Engineer: This site on shikimate kinase from an unclassified Lentimonas mixes greasy leucines and a valine with small polar residues and several arginines. How does a 70-residue minibinder cover the nonpolar patches while satisfying the polar groups between them?

The target sequence: MTTPSNLVLIGMPSCGKSTLGVLLAKHLTMSFMDTDLVIQAEVDMRLQEYQQSQGMAGFRALEERVLCSVECERTVIATGGSAVYYPAAMAHLKALGRVVFLDVSFEVVRARIGDLAERGVVFEPSMTFEELLSTRQSLYYQYADCVVDCGCKPLHELVHEVAGLMTSF

The starting binder: QRYYENFTEDDVREAFRSGDMELYNELKMSYAKNEAKKLGSSKEEIEEVIDVAEKGSFEAVLEYFDFYRQ

The predicted pose of the binder on its target:
Amino acid sequence: MTTPSNLVLIGMPSCGKSTLGVLLAKHLTMSFMDTDLVIQAEVDMRLQEYQQSQGMAGFRALEERVLCSVECERTVIATGGSAVYYPAAMAHLKALGRVVFLDVSFEVVRARIGDLAERGVVFEPSMTFEELLSTRQSLYYQYADCVVDCGCKPLHELVHEVAGLMTSF
Amino acid sequence: QRYYENFTEDDVREAFRSGDMELYNELKMSYAKNEAKKLGSSKEEIEEVIDVAEKGSFEAVLEYFDFYRQ
């Protein structure tokens, strides 16, 4: 019997995965990994450049492969917003650690994101913004071991709440 | 490392796009410090966002400050 030692953060863009992840890692005396940075290091280019040259299918194949290859211990892992599209990657991440969904309401996400085009957010062209959010939200709930309602909570309250999930293992 | 006071978010993104990683990291860190100063951030908050700038992307730095805009 093994006790998973990692904390995997999933959620929409701007939900706090990377920011909270860095602070959680410091609070828990753990390492921090951002899988988007790992992917960029793998191909030695920006994710957007890779998408432009290899298409969305090429990007998705790369993202899935890199996520499936993550190996680490006592690490807070911040994932990209699309990680939940890959059942094999999610199975691997759940084997590495506890998956926590940082749940931010549609109202809050919409307010934070504002103009998605100006923020450079990439979507499937055939989907409305609401369809994109709703589809991803279902997947986040599907794969989460725990859900944290972020609401408008202060950052330090969130750090303590999520950190408490590690001590509850 | 150099500290910069007068630049835009697009300048940070352009440094990254052009592959100038030294400038990118300097601008990212400068942005974190400048914005924290503008908001009157506490010593603890300044230390936090410096950690975010060291370990994360510029987008993570922007995300940190989004928590202040709720």

Analyst: It begins with two helices and a loop. Binder helix 3 lies along target Val22 and Leu23. From helix 4, Ala60, Glu63 and Tyr64 surround target Thr19, Asp66 pairs with target Arg119, and Phe67 rests against target Leu155 and Leu158. In the loop, binder Phe16 meets target Gln40 and Arg46. Every structure and effect here is computed by a predictive model, and none is measured.

Engineer: Is predicted binding diminished in the V52L+K55M+E63R+D66K variant?

Analyst: Yes, greatly. Leu52 and Met55 reach more of the target, but Arg63 gives up the hydrogen bonds to target Thr19, Lys66 trades target Arg119 for Asp115, and the binder shifts. Reversing two charges near a target arginine is a plausible cause, though no change is isolated.

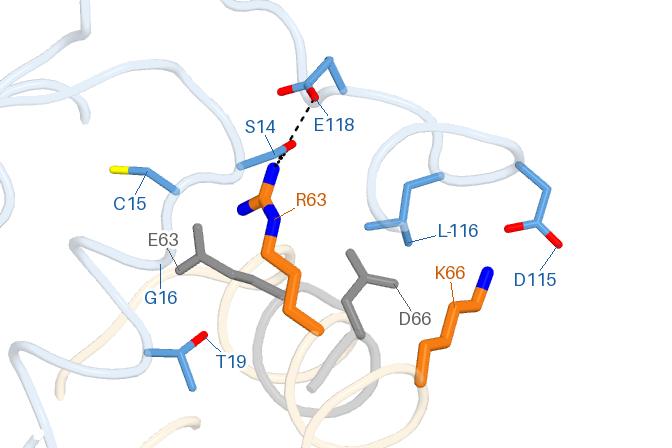
E63R and D66K near target Ser14, Thr19 and Asp115, with old side chains gray, new ones orange and target residues blue. Each close-up shows one of several predicted models, with close polar atoms joined by dashes; the description keeps to bonds found in a majority of the models.

Engineer: Please excuse the basic question, but what does F16Y+E63S+F67Q do to predicted affinity?

Analyst: Reduces it sharply. Tyr16 gains a hydrogen bond to target Gln40, but the short Ser63 only grazes target Thr19. Gln67 keeps just target Leu155 from the patch the ring covered, so helix 4 probably loses polar and nonpolar grip together.

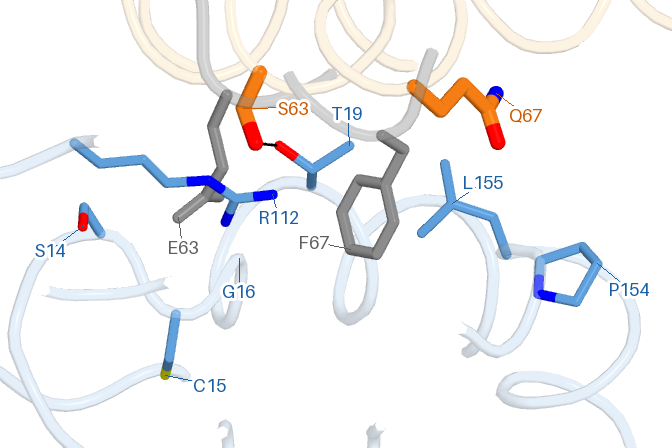
F67Q and E63S near target Gly16, Thr19 and Leu155.

Engineer: Does V52I+S57D+Y64F+F67Y make this a weaker binder in the model?

Analyst: Yes, much weaker. The model cannot place it reliably, so there are no new contacts to interpret. Both altered rings previously lay on target Thr19 and Leu155, where moving a hydroxyl could matter, but that is conjecture.

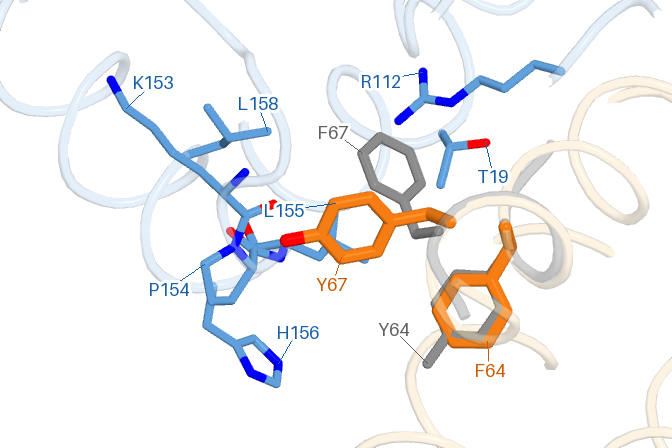
F67Y and Y64F near target Thr19, Leu155 and Leu158, with the variant laid onto the earlier pose.

Engineer: True or false: the A60E variant is predicted to bind less tightly than the working design.

Analyst: True, far less tightly, and its position becomes uncertain. Binder Ala60 sits against target Ser18 while its backbone hydrogen-bonds to target Thr19. This lone change suggests that so close an approach cannot accommodate a long, charged side chain.

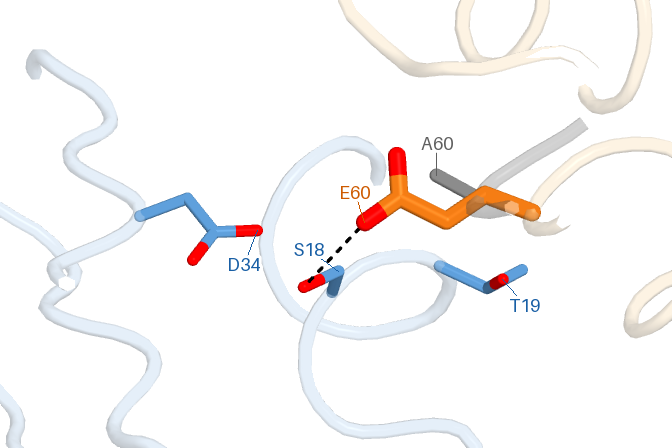
A60E beside target Ser18, Thr19 and Asp34.

Engineer: Is modelled binding diminished with F16Y+E44Y+D51V+F67V?

Analyst: Yes, severely, with no dependable docking. Valine is likely too short to span target Gly16, Leu155 and Leu158 as binder Phe67 does, but the other changes could contribute.

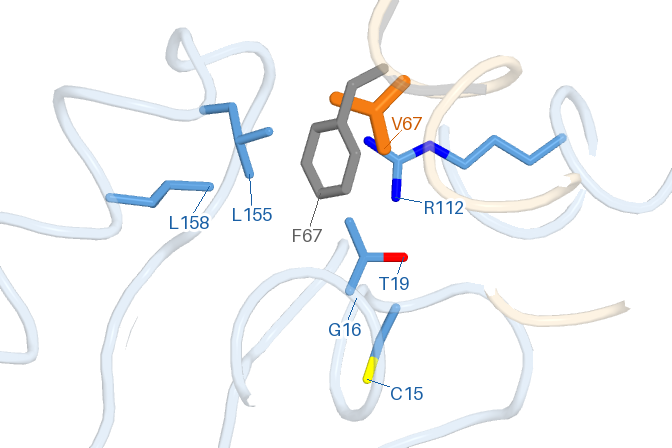
F67V near target Gly16, Leu155 and Leu158, with the variant superposed on the earlier pose.

Engineer: What does G56A do to predicted affinity?

Analyst: Raises it, and this becomes the working design. Binder Gly56 only skims target Leu37, whereas alanine also brushes target Ser18, Val22 and Phe32. The methyl may fill a small gap or stiffen the loop. Elsewhere, binder Arg17 moves away from the like charge of target Arg46, although binder Arg69 approaches target Arg119 and Phe67 slips off target Gly16.

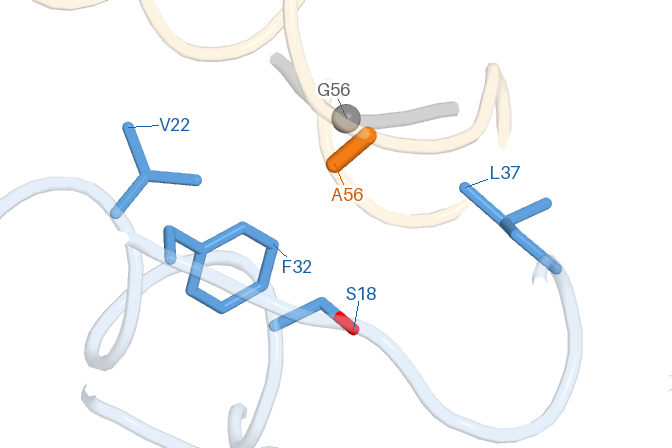
G56A among target Ser18, Val22, Phe32 and Leu37.

Engineer: Does R17K+E47S+E48Q+K55E weaken predicted binding?

Analyst: Yes, greatly. Gln48 stays on target Leu23 but lacks the glutamate's hydrogen bond to target His156. Glu55 still lies on target Val22, and binder Asp51 leaves that valine to pair with target Lys26. These modest rearrangements do not readily explain so large a drop.

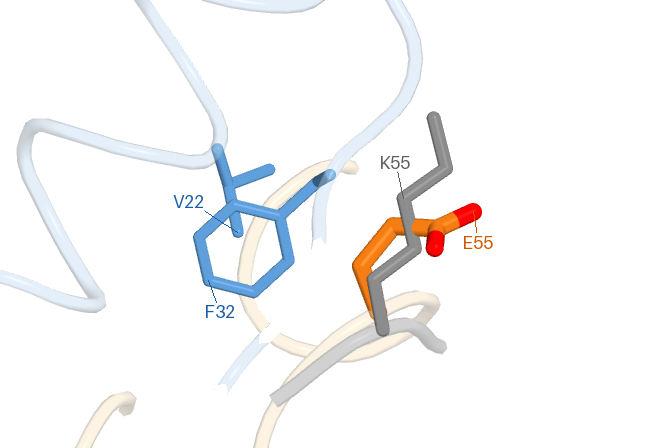
K55E beside target Val22 and Phe32.

Engineer: True or false: V52I+L62E+F67R is predicted to bind less tightly than the working design.

Analyst: True. Ile52 adds contact with target Thr19, but Glu62 finds no lasting partner and the binder shifts. Arg67 abandons the target leucines and hydrogen-bonds to the backbone of target Ser14, bringing its charge near target Arg112. That looks a poor exchange for nonpolar packing.

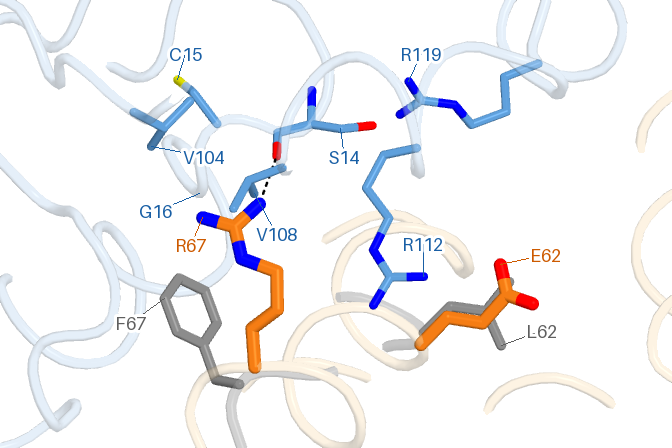
F67R and L62E near target Ser14, Arg112 and Arg119.

Engineer: Is computed binding diminished in the E48S+Y64M+Y68R variant?

Analyst: Yes, heavily, and no trustworthy arrangement emerges. It removes both the glutamate that meets target Leu23 and His156 and the ring on target Thr19 and Leu155. Either loss could matter.

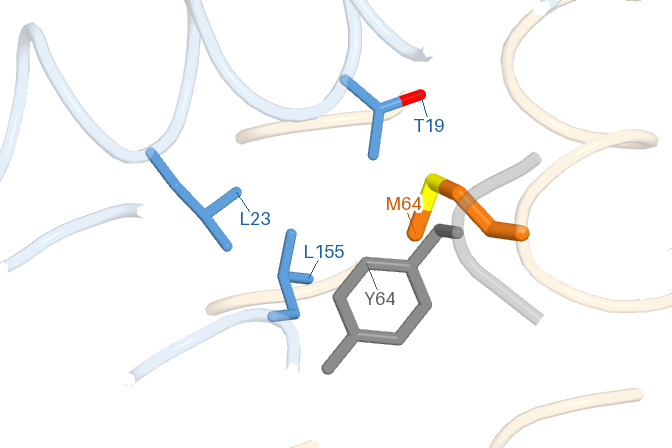
Y64M near target Thr19, Leu23 and Leu155, with the variant laid onto the earlier pose.

Engineer: What happens to predicted affinity with D66W?

Analyst: It falls. Tryptophan lies against target Ala111 and Arg112 and hydrogen-bonds to target Asp115, but loses the aspartate's salt bridge to target Arg119 and its contact with Ile113. Among these arginines, a negative charge seems worth more than a large ring.

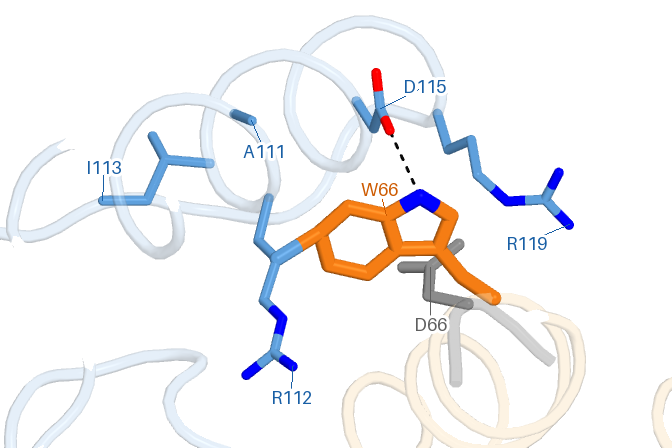
D66W among target Arg112, Asp115 and Arg119.

Engineer: Does E47Y+A60R+Y64N make a weaker binder in the model?

Analyst: Yes, far weaker, without a credible placement. Arginine takes the snug position where binder Ala60 approaches target Thr19, and asparagine replaces the neighbouring ring. Crowding would fit the A60E result, though here it is not isolated.

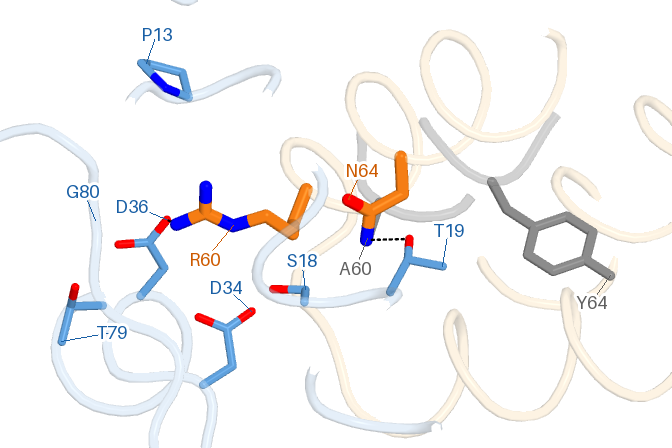
A60R and Y64N near target Ser18, Thr19 and Asp34.

Engineer: True or false: F67D is predicted to bind less tightly than the working design.

Analyst: True. Phenylalanine touches target Thr19, Arg112, Leu155 and Leu158, whereas aspartate holds none of them steadily. The binder shifts, and its Asp66 loses the salt bridge to target Arg119. The ring apparently helps seat that neighbour as well as covering the leucines.

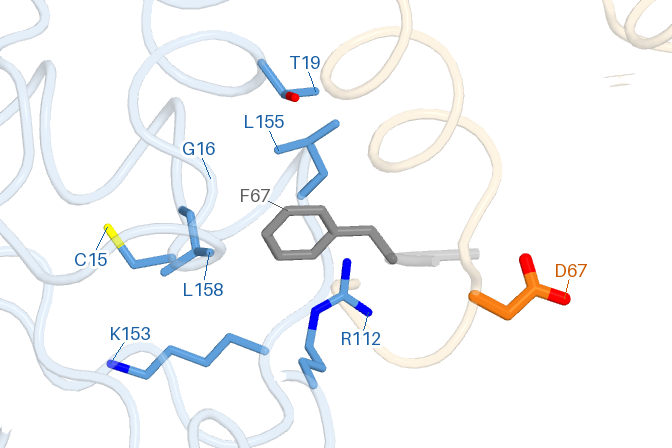
F67D near target Arg112, Leu155 and Leu158.

Engineer: Is predicted binding diminished with F16W+E48I+L62T+Q70D?

Analyst: Yes. Trp16 moves to target Gln40 and Leu47, Ile48 cannot hydrogen-bond to target His156, and Asp70 leaves target Arg112. In the shifted complex, binder Glu9 and Glu14 gain salt bridges, but binder Glu63 loses its bond to target Thr19 and Phe67 leaves target Leu155. The new pairs seem not to compensate.

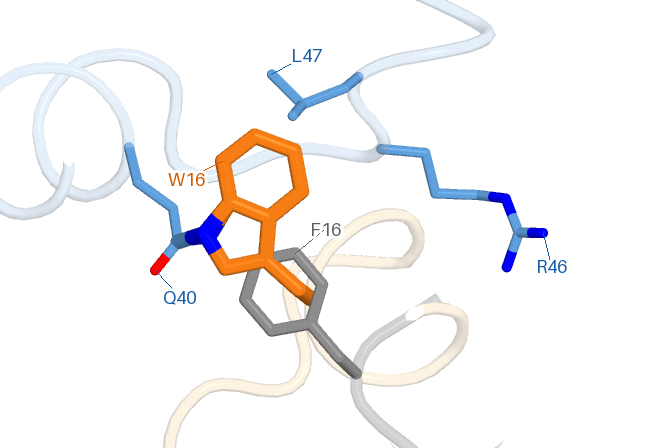
F16W near target Gln40, Arg46 and Leu47.

Engineer: What does G19R+A60M+F67Y+Q70H do to modelled affinity?

Analyst: Reduces it greatly, leaving the binder's position unresolved. Methionine adds bulk at binder position 60, next to target Thr19, and Tyr67 adds a hydroxyl to the ring that faced the target leucines. Both are suspects, but neither can be singled out.

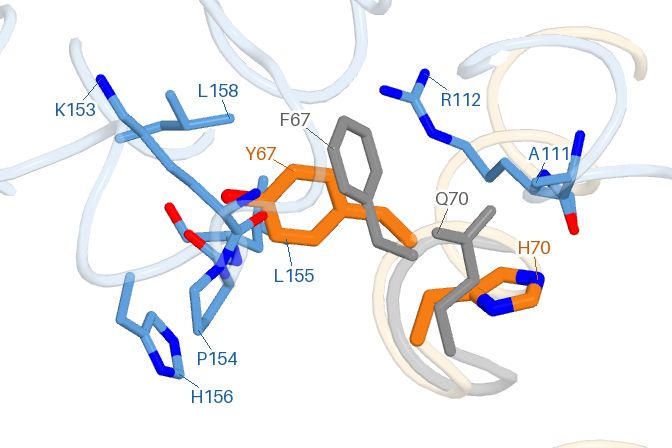
F67Y and Q70H near target Arg112, Leu155 and Leu158, with the variant superposed on the earlier pose.

Engineer: Does E9L+F16W+S18P weaken predicted binding?

Analyst: No, it strengthens it, and all three changes enter the working design. Where phenylalanine touched target Arg46, Trp16 spreads across target Asp44, Met45 and Arg46. Binder Leu9 grazes target Arg119, Pro18 grazes target Asp44, and the backbone of binder Gly19 hydrogen-bonds to that aspartate. A broader ring on a stiffer loop may fit better, but F16W also appears in an earlier, poorer variant, so the credit belongs to the set.

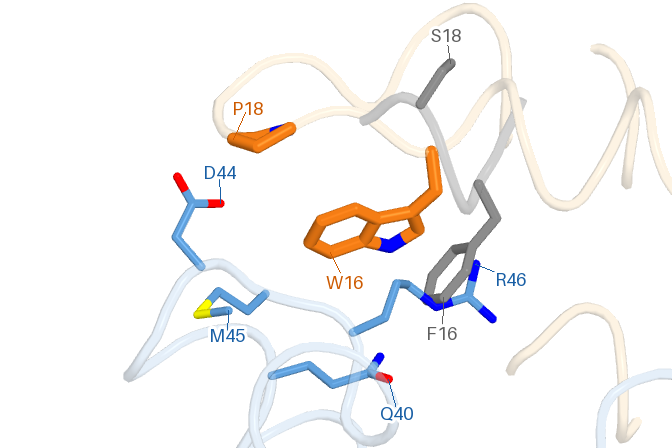
F16W and S18P beside target Asp44, Met45 and Arg46.

Engineer: True or false: K33L is predicted to bind less tightly than the working design.

Analyst: False; computed binding is roughly equal. Neither side chain at this helix 2 position makes lasting contact with the target. The working design keeps Lys33.

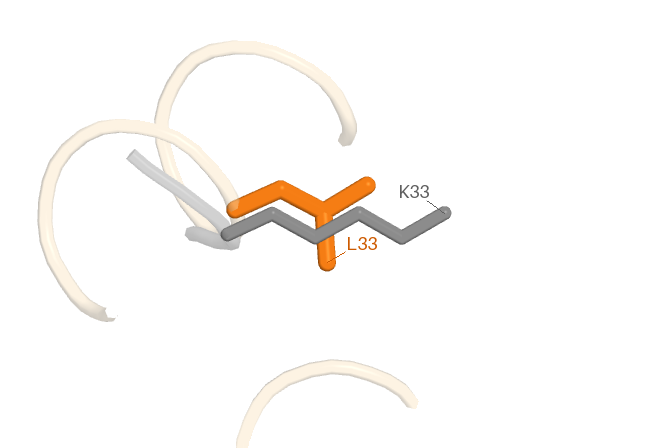
K33L, with no target residue close enough to draw.

Engineer: Is predicted binding diminished in the A36S+S41M+V49G+K55Q variant?

Analyst: No, it is enhanced, and this becomes the working design. Only Gln55 touches the target steadily, adding Phe32 to the lysine's contact with Val22. Binder Asp51 leaves that valine to pair with target Lys26. Binder Trp16 trades target Asp44 for Gln40, and Pro18 settles on Asp44 as the Gly19 hydrogen bond goes. Yet poorer variants also reach target Phe32 or form that salt bridge, so neither alone explains the gain, and the other changes may act indirectly.

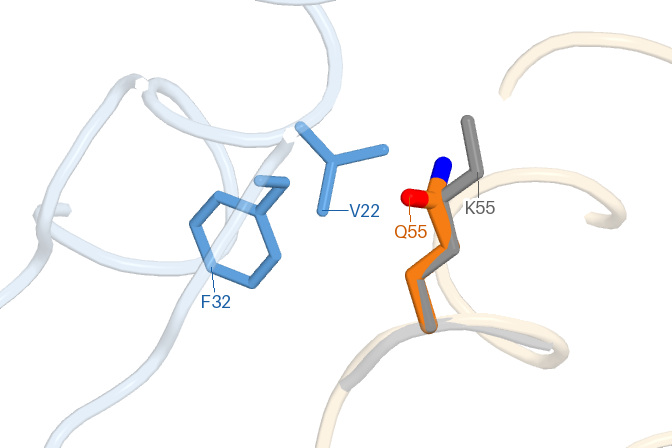
K55Q beside target Val22 and Phe32.

Engineer: What does R13Q+P18N+Y24L+L62F do to predicted affinity?

Analyst: Reduces it steeply. Binder Arg13 hydrogen-bonds to target Arg46 and Arg119, while Gln13 bonds to the backbone of target Gly120 instead. Asn18 lets go of target Asp44, and Phe62 moves from target Arg119 to Val121. The binder shifts and Trp16 leaves target Gln40 and Met45, suggesting that these contacts depend on one another.

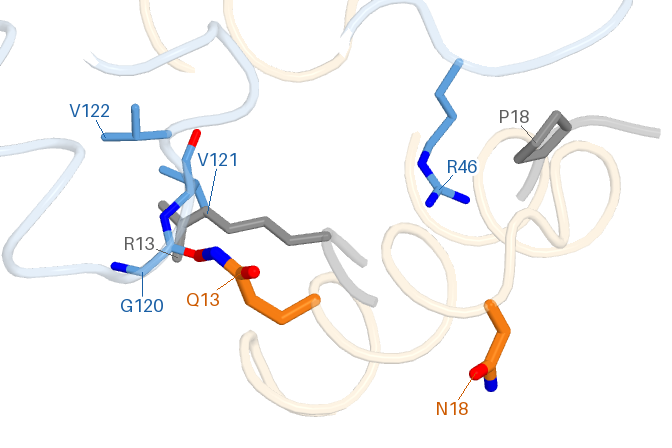
R13Q and P18N near target Arg46 and Gly120, with the old binder laid onto the new pose.

Engineer: Does E48W+D51S+E59P+F67A make a weaker binder in the model?

Analyst: Yes, much weaker. Trp48 leaves target Leu23 for Lys26, and Ser51 loses the salt bridge to that lysine. In the shifted complex, Ala67 touches target Leu23 and no longer covers Leu155 or Leu158. Pro59 makes no steady contact but could disturb helix 4.

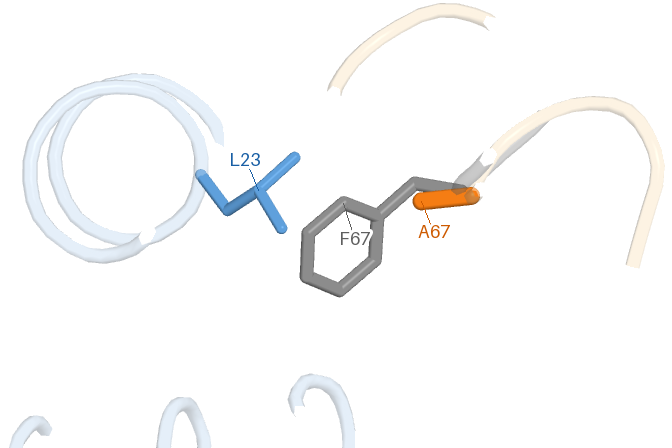
F67A near target Leu23, with the old binder superposed on the new pose.

Engineer: Which design comes out best?

Analyst: The one carrying E9L+F16W+S18P+A36S+S41M+V49G+K55Q+G56A. It is predicted to bind far better than the start, with a confidently modelled interface.

Its sequence: QRYYENFTLDDVREAWRPGDMELYNELKMSYAKNESKKLGMSKEEIEEGIDVAEQASFEAVLEYFDFYRQ

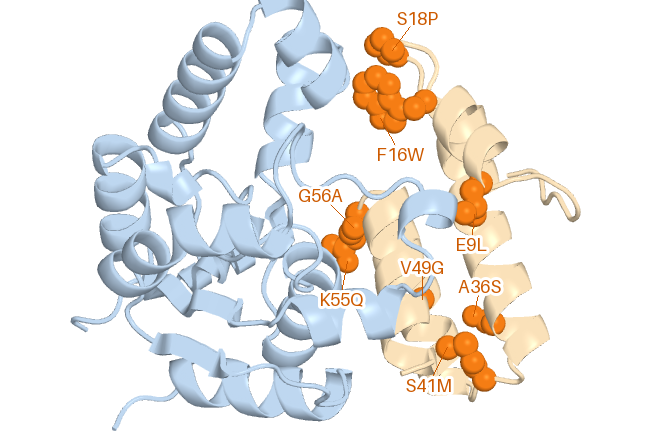
The final complex, with the target pale blue, the binder pale orange and side chains that differ from the start as orange spheres.

Engineer: So what does this target want from a binder?

Analyst: The predictions favor keeping helix 4 as the core. Single changes support a small alanine at binder position 60 beside target Ser18 and Thr19, an aspartate at 66 for target Arg119, and a phenylalanine at 67 over target Leu155 and Leu158. They also favor alanine over glycine at 56.

The evidence elsewhere comes from combined changes. It favors binder Glu63 hydrogen-bonding to target Thr19 with Tyr64 packed alongside, and Gln70 bonding to target Arg112. On helix 3, it favors Glu48, Val52 and Gln55 along target Leu23, Val22 and Phe32, with Asp51 facing target Lys26. Toward the binder's N-terminus, Arg13 supplies hydrogen bonds while Trp16 and Pro18 cover the target loop from Asp44 to Arg46.

The predictions disfavor long side chains at binder position 60, losing the acids at 63 and 66, and small or polar replacements for the ring at 67. New contacts seem not to pay when they pull helix 4 out of place.